Engineer: The binder covers a patch of strands and loops on a bacterial phosphoribosylaminoimidazole carboxylase ATPase subunit, where a tryptophan and several prolines lie among small and charged residues.

The target sequence is: MADITVKNLFDGIPESLAEEKIDGLLETSAFRVERIVSRGQASPPGYWYDQEEQEWVLLLSGSAGLKFFGQDALTILKPGDSLLIPAHARHRVEWTDPAQDTVWLAFFFSG

The starting minibinder, 73 residues long, is: DPEYEEWLRLNREAAQRRARLMTEDGAGDYSLVDDYPVVDDGLPARAFVYRKRLADGRYLDSPLPVPWGRRRR

Structure prediction before any mutation:
């Protein structure tokens, strides 16, 4: 029997974070879970995500602004906020807080 | 290098827009105050400095490197 260990999503964040850090936490045939750490990174100019999978995302710390294609207003996330991004809903990260770590927990699944 | 200058222009504009958006969105009073070349993880990058004005009038500067010459995968 493997040891049961406690892991903290706020651990293991590098002091230098030139790009978002994406860590796979769990993967099964049905879904995967990632921790994403941002510190001021945003989507490159002109870039939009268009994903085959649905994504349920929870913001644990920091702050971020998301933009969904075709919507004028940004979706602002604070700690504790979550949302479901449907498959093929085009979106981009307009900003993440550069003065603190933004820690995301993301679940990806099909169907 | 004209390709670098165009990349720099686009990323300066994007960084300034991000500072404005963060301010408008209530994340703090931010402005872009500087940018300079750096080497990050052995690769060329440009650091963009976001200044947050704190409630007591002090500033917090956050330099954030953006890699040059590599498209986001």
């Amino acid at each position: 029997m493997a040891d049961i260990t406690v892991k903290n999503l706020f651990d293991g964040i590098p002091e230098s974070l030139a790009e978002e850090k994406i860590d796979g936490l769990l993967e099964t045939s049905a879904f995967r879970v990632e921790r994403i750490v941002s510190r001021g990174q945003a989507s490159p100019p002109g870039y939009w995500y268009d994903q085959e999978e649905q994504e349920w995302v929870l913001l644990l710390s920091g702050s971020a602004g998301l933009k969904f294609f075709g919507q004028d207003a940004l979706t602002i996330l604070k700690p504790g906020d979550s949302l479901l991004i449907p498959a093929h809903a085009r979106h981009r990260v307009e900003w993440t807080d550069p003065a603190q770590d933004t820690v995301w927990l993301a679940f990806f699944f099909s169907g | 290098d004209p390709e670098y200058e165009e990349w720099l222009r686009l990323n300066r504009e994007a960084a300034q827009r991000r500072a404005r958006l963060m301010t408008e969105d209530g994340a703090g009073d931010y402005s872009l105050v500087d940018d300079y070349p750096v080497v990050d993880d052995g690769l060329p990058a440009r650091a963009f400095v976001y200044r947050k004005r704190l409630a007591d009038g002090r500033y917090l500067d956050s330099p954030l490197p953006v890699p040059w010459g590599r498209r986001r995968r």

Analyst: All the structures and binding effects discussed here are inferred by computation, not measured. The binder's first helix lies over target W95, its strands cover target P98, and its tail end reaches target A18 and E19. Each mutant is made from and compared with the best design so far, called the working design.

Engineer: Binder A27, in a loop, rests against target W95. Does A to N at position 27 weaken binding?

Analyst: Yes, it is predicted to. The mutant has no reliable placement on the target, so its contacts are unknown. A polar amide may be a poor substitute for a methyl group beside the tryptophan ring. A27 stays.

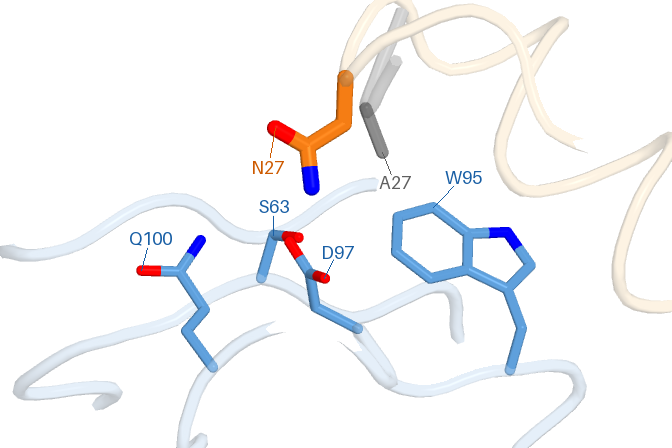
A to N at position 27, overlaid on the earlier pose, with the old side chain gray, the new one orange and target S63, W95, D97 and Q100 blue. Here and below, any dashes link polar atoms that lie close in one sampled model; the text goes by what most predictions agree on, which may be fewer bonds.

Engineer: Binder R18, in the first helix, touches target A42 and W95 and hydrogen bonds to the backbone of target S43. Pick the word for binding with R to Y at position 18: stronger or weaker?

Analyst: Weaker, by prediction, and again the bound arrangement is uncertain. Arginine can lay its long chain along a ring while its tip donates a hydrogen bond, and a stiffer tyrosine probably cannot do both here. R18 stays.

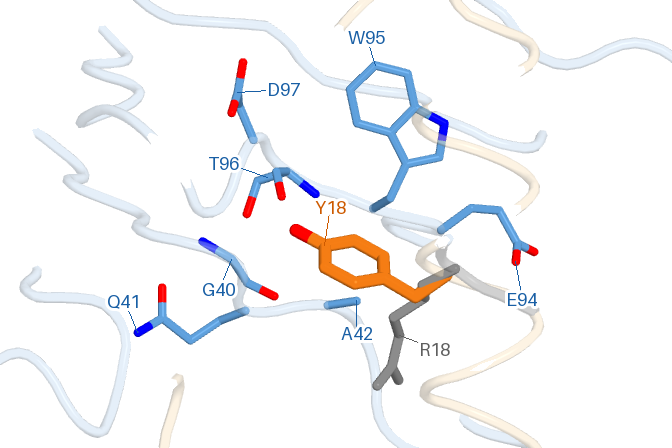
R to Y at position 18, overlaid on the earlier pose, near target A42, E94 and W95.

Engineer: Binder A45, in the second strand, has no consistent contact with the target. Does A to Y at position 45 weaken or strengthen binding?

Analyst: It strengthens predicted binding greatly. Y45 lies against target A18 and E19 and hydrogen bonds to E19. The ring apparently spans a gap that alanine cannot, bringing a hydroxyl to an acidic loop. The working design now carries Y45.

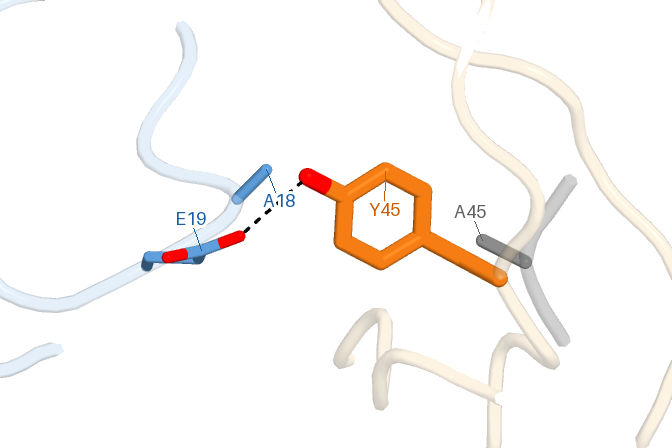
A to Y at position 45, with target A18 and E19.

Engineer: Binder L64, in the third strand, sits against target G40 and Q41. What is your best estimate: does L to V at position 64 strengthen, weaken or preserve binding?

Analyst: It weakens it greatly, by this estimate. The binder adopts a different pose, with V64 against target D97. The shorter side chain may hold the original loop less well in this sequence context. L64 is retained.

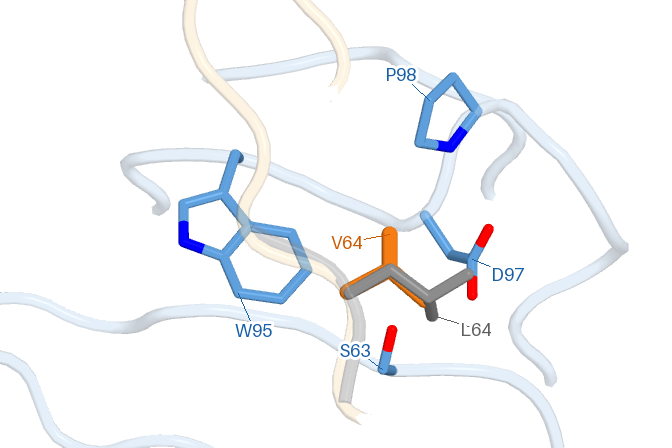
L to V at position 64, with the old binder overlaid on the new pose, near target S63, W95, D97 and P98.

Engineer: Binder K52, in the second strand, only grazes target A99. Does K to R at position 52 weaken binding?

Analyst: Yes, in the prediction it does. R52 keeps the positive charge but finds no lasting partner on the target. Losing so faint a contact hardly explains the result. K52 stays.

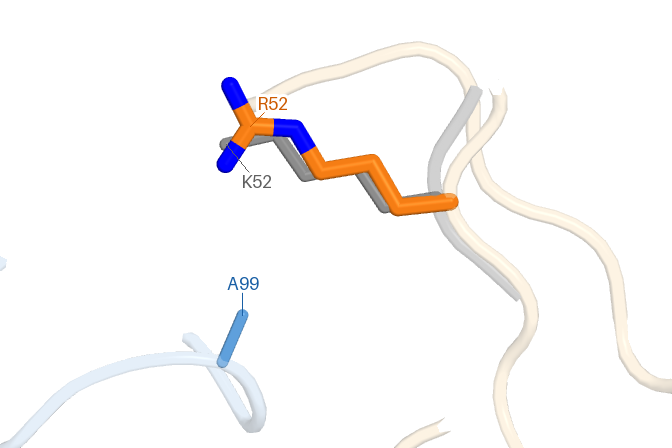
K to R at position 52, with target A99.

Engineer: Binder D25, in the first helix, touches target I76 and W95 and hydrogen bonds to W95. Is binding stronger or weaker with D to A at position 25?

Analyst: Stronger, as modelled. A25 still touches both residues, without the hydrogen bond. Stripping water from a carboxylate beside these nonpolar side chains probably costs more than that bond repays. A25 joins Y45 in the working design.

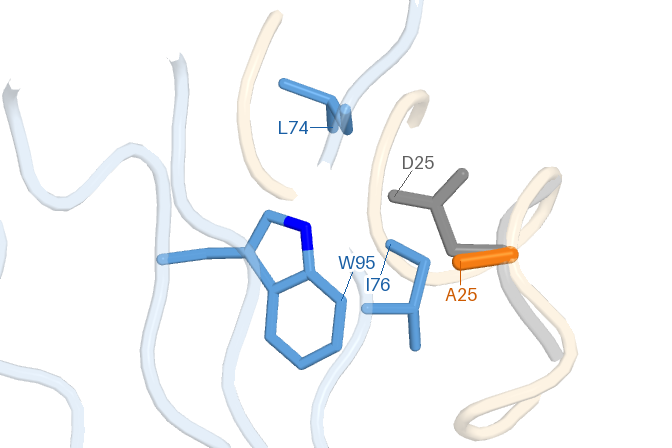
D to A at position 25, with target L74, I76 and W95.

Engineer: Binder Y30, in the first strand, hydrogen bonds to target D97 and leans on P98, while binder Y45 holds target A18 and E19. Do Y to W at position 30 and Y to L at position 45 together weaken or strengthen binding?

Analyst: They weaken predicted binding. W30 keeps target P98 but loses the hydrogen bond, and L45 makes no consistent contact. Elsewhere, binder N11 leaves target P45, binder A25 leaves target W95, and binder S62 loses its bond to the target P98 backbone. Both tyrosine hydroxyls may matter, but the effects of the two changes cannot be separated. Both tyrosines stay.

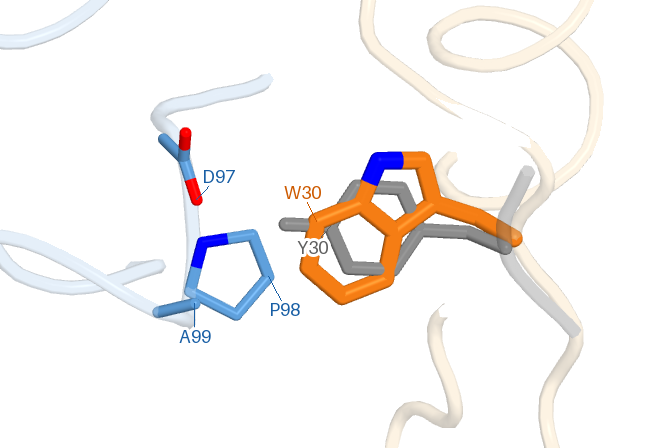
Y to W at position 30, with target D97, P98 and A99.

Engineer: Binder A27 still touches target W95, and binder L64 touches target G40 and Q41. By your best estimate, do A to I at position 27 and L to V at position 64 together strengthen, weaken or preserve binding?

Analyst: They strengthen it, by this estimate. I27 reaches target S63 and D97 as well as W95, V64 touches target G40, and binder D40 now meets target A18. Isoleucine plausibly fills space beside the tryptophan and steadies the pose, which could explain why the valine that fares badly alone is acceptable here. However, no mutant isolates I27, and position 25 also differs between the two comparisons. Both changes enter the working design.

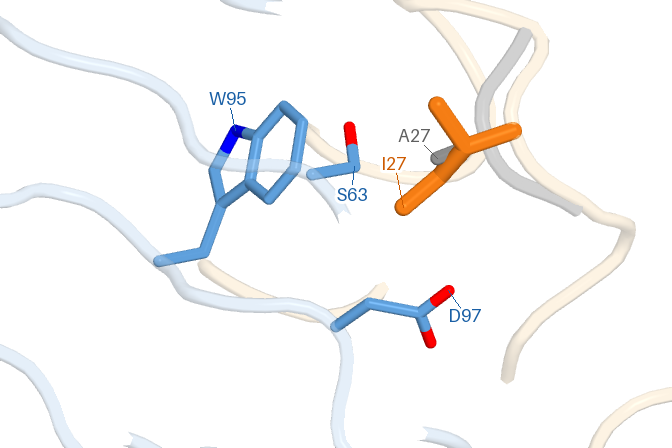
A to I at position 27, with target S63, W95 and D97.

Engineer: Binder V64 touches target G40, and binder R70, in a loop, forms a salt bridge with target E19. Do V to E at position 64 and R to M at position 70 weaken binding?

Analyst: Yes, they are expected to. E64 touches target G40 and Q41 and hydrogen bonds to Q41, but M70 has no stable partner. Binder L21 and R73 pick up target L74 and I22 respectively, while binder D40 loses target A18. The missing salt bridge, the new acid near the interface, or both could be responsible. Neither change is kept.

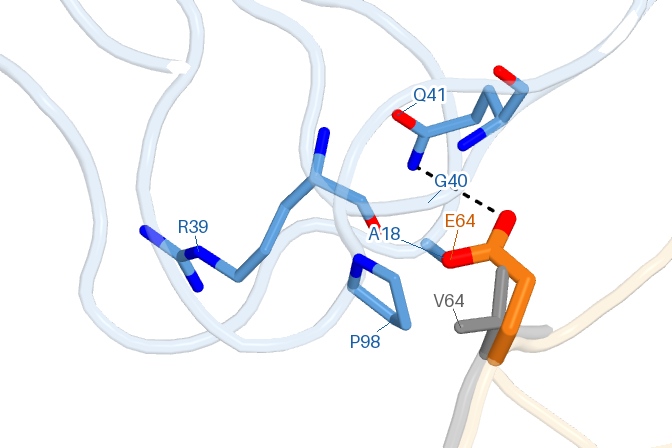
V to E at position 64, with target R39, G40 and Q41 among the residues drawn.

Engineer: That leaves binder V64 against target G40. Pick the word for binding with V to Y at position 64: stronger or weaker?

Analyst: Much weaker, by prediction. Y64 touches target G40 and Q41, and binder L21 gains target L74, so the contacts do not explain the drop. The bulky ring may be hard to accommodate against this loop. V64 stays.

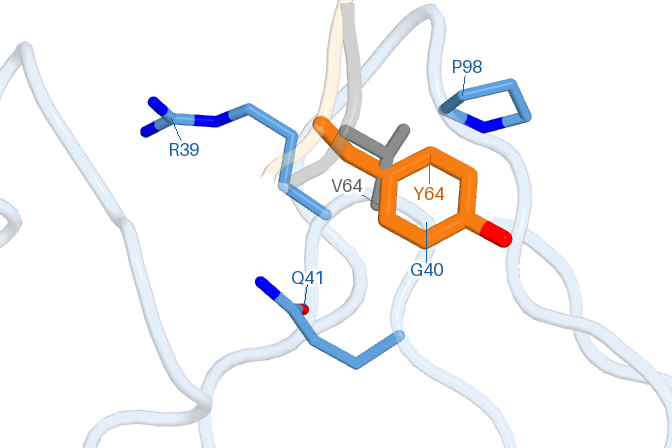
V to Y at position 64, with target R39, G40, Q41 and P98.

Engineer: Binder P65, in the third strand, rests on target A18. Does P to Y at position 65 weaken or strengthen binding?

Analyst: Neither; computed binding is steady. Y65 touches the same alanine. Binder R18 gains a hydrogen bond to the target E94 backbone but also comes near the positive charge of target R92, and these effects may offset each other. P65 stays.

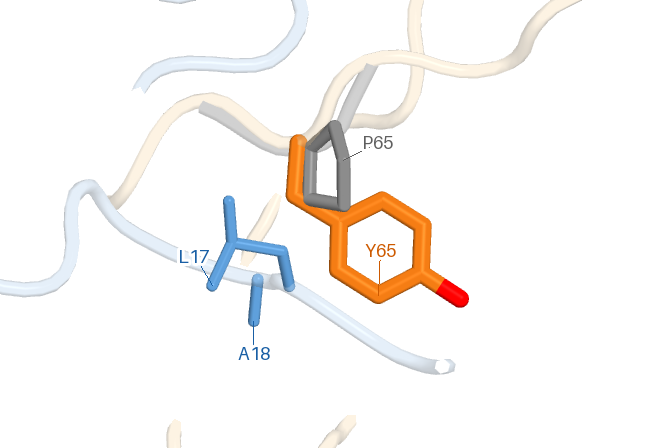
P to Y at position 65, with target L17 and A18.

Engineer: Binder R72, in the tail loop, lies against target Y47. Would you estimate that R to Q at position 72 strengthens, weakens or preserves binding?

Analyst: It preserves it, by this estimate. Q72 touches target P44 instead, and binder V64 gains target P98. The tail seems able to trade one contact for another without needing this charge. R72 stays.

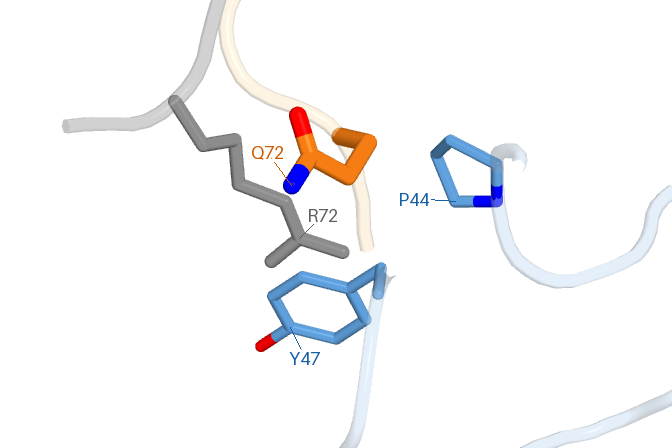
R to Q at position 72, with the old binder overlaid on the new pose, near target P44 and Y47.

Engineer: Binder D40, in the first strand, touches target A18. Does D to F at position 40 weaken binding?

Analyst: No, predicted binding looks unaffected. F40 meets the same alanine, whose small side chain probably offers a ring little extra surface to cover. D40 stays.

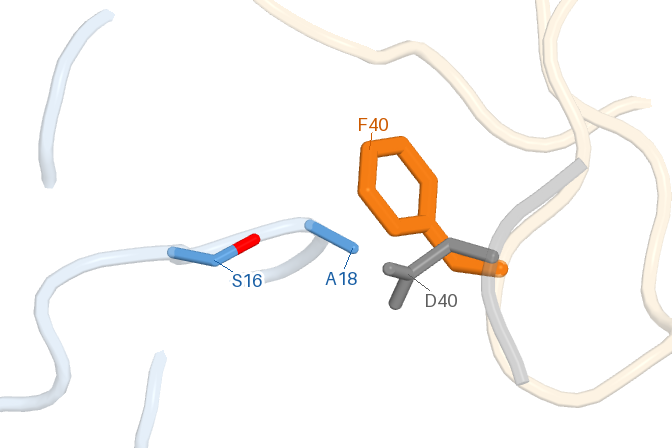
D to F at position 40, with target S16 and A18.

Engineer: Binder L10, in the first helix, just brushes target P45. Is binding stronger or weaker with L to V at position 10?

Analyst: Neither; it is computed to be about equal. V10 settles against that proline, but the contact is probably too peripheral to matter much. L10 stays.

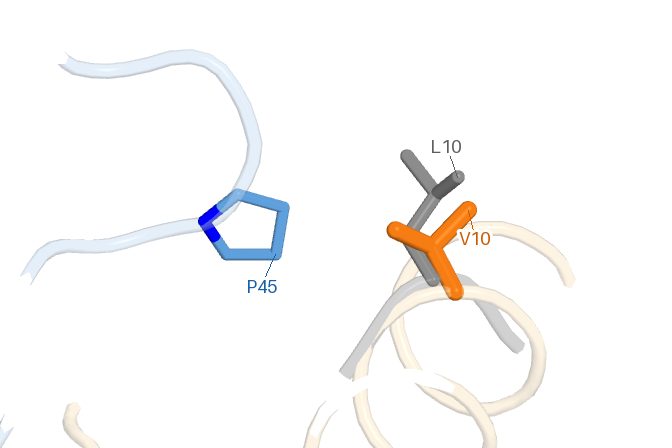
L to V at position 10, with target P45.

Engineer: Binder Y50, in the second strand, covers target P98. Does Y to M at position 50 weaken or strengthen binding?

Analyst: Neither; it holds steady in the prediction. M50 also covers the proline, suggesting that nonpolar surface is enough there. Binder R18 shifts toward target E94, giving up target A42 and its bond to S43. Y50 stays.

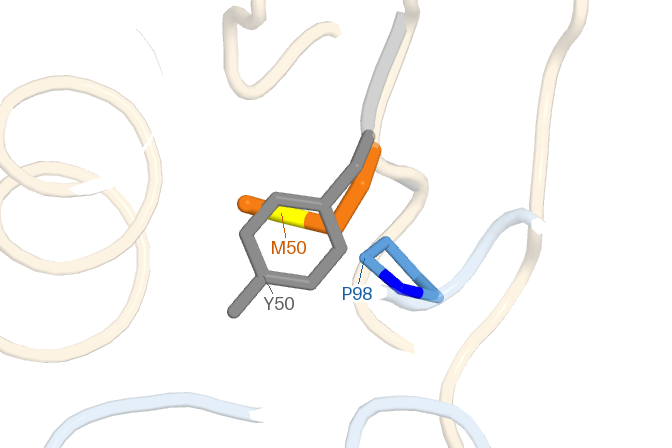
Y to M at position 50, with target P98.

Engineer: Binder A25 sits against target I76 and W95. What is your best estimate: does A to G at position 25 strengthen, weaken or preserve binding?

Analyst: It preserves it, by this estimate. G25 only skims target I76, and binder L21 also loses target W95. Since glycine does about as well, alanine's advantage over aspartate probably owes more to removing the acid than to packing a methyl group. A25 stays.

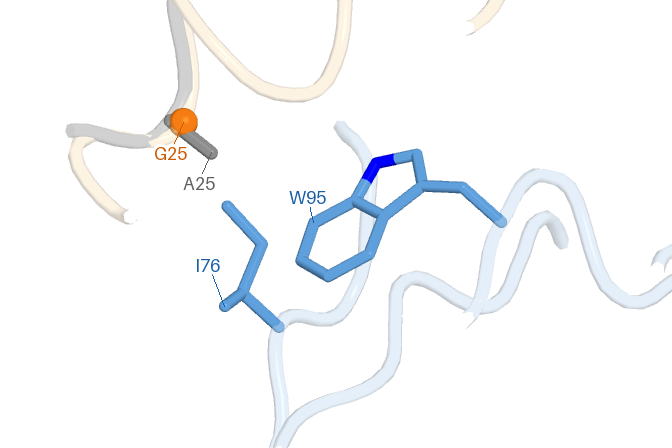
A to G at position 25, with target I76 and W95.

Engineer: Which design comes out best overall?

Analyst: It is the working design carrying A25, I27, Y45 and V64. Its predicted binding is far better than that of the starting design, and its interface is modelled with confidence.

Its sequence is: DPEYEEWLRLNREAAQRRARLMTEAGIGDYSLVDDYPVVDDGLPYRAFVYRKRLADGRYLDSPVPVPWGRRRR

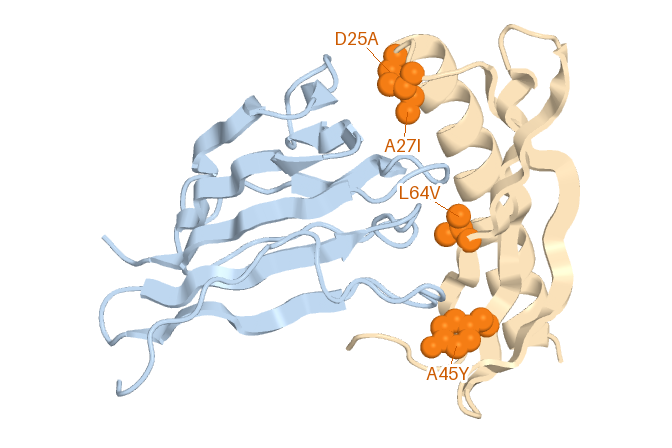
The whole final complex, with the target pale blue, the binder pale orange and the side chains that differ from the start as orange spheres.

Engineer: What does this target want from a binder?

Analyst: Around target W95, the predictions favor a largely nonpolar cover from binder L21, M22 and I27, with a small uncharged residue at position 25 and arginine at 18. At target E19, they favor binder Y45, the largest single gain, alongside the salt bridge from binder R70. Binder R17 pairs with target E94, while binder Y30, Y50 and S62 surround target P98. Support for positions 17, 21, 22 and 62 comes only from modelled contacts, and the case for I27, Y30 and R70 rests on paired changes.

Binder positions 10, 40, 50, 65 and 72 tolerate the alternatives tried, without gain. The predictions argue against aspartate at 25, asparagine at 27, arginine at 52 and tyrosine at 18 or 64. At position 64 they favor a modest aliphatic side chain, with valine faring well only in the company of I27 and a small residue at 25.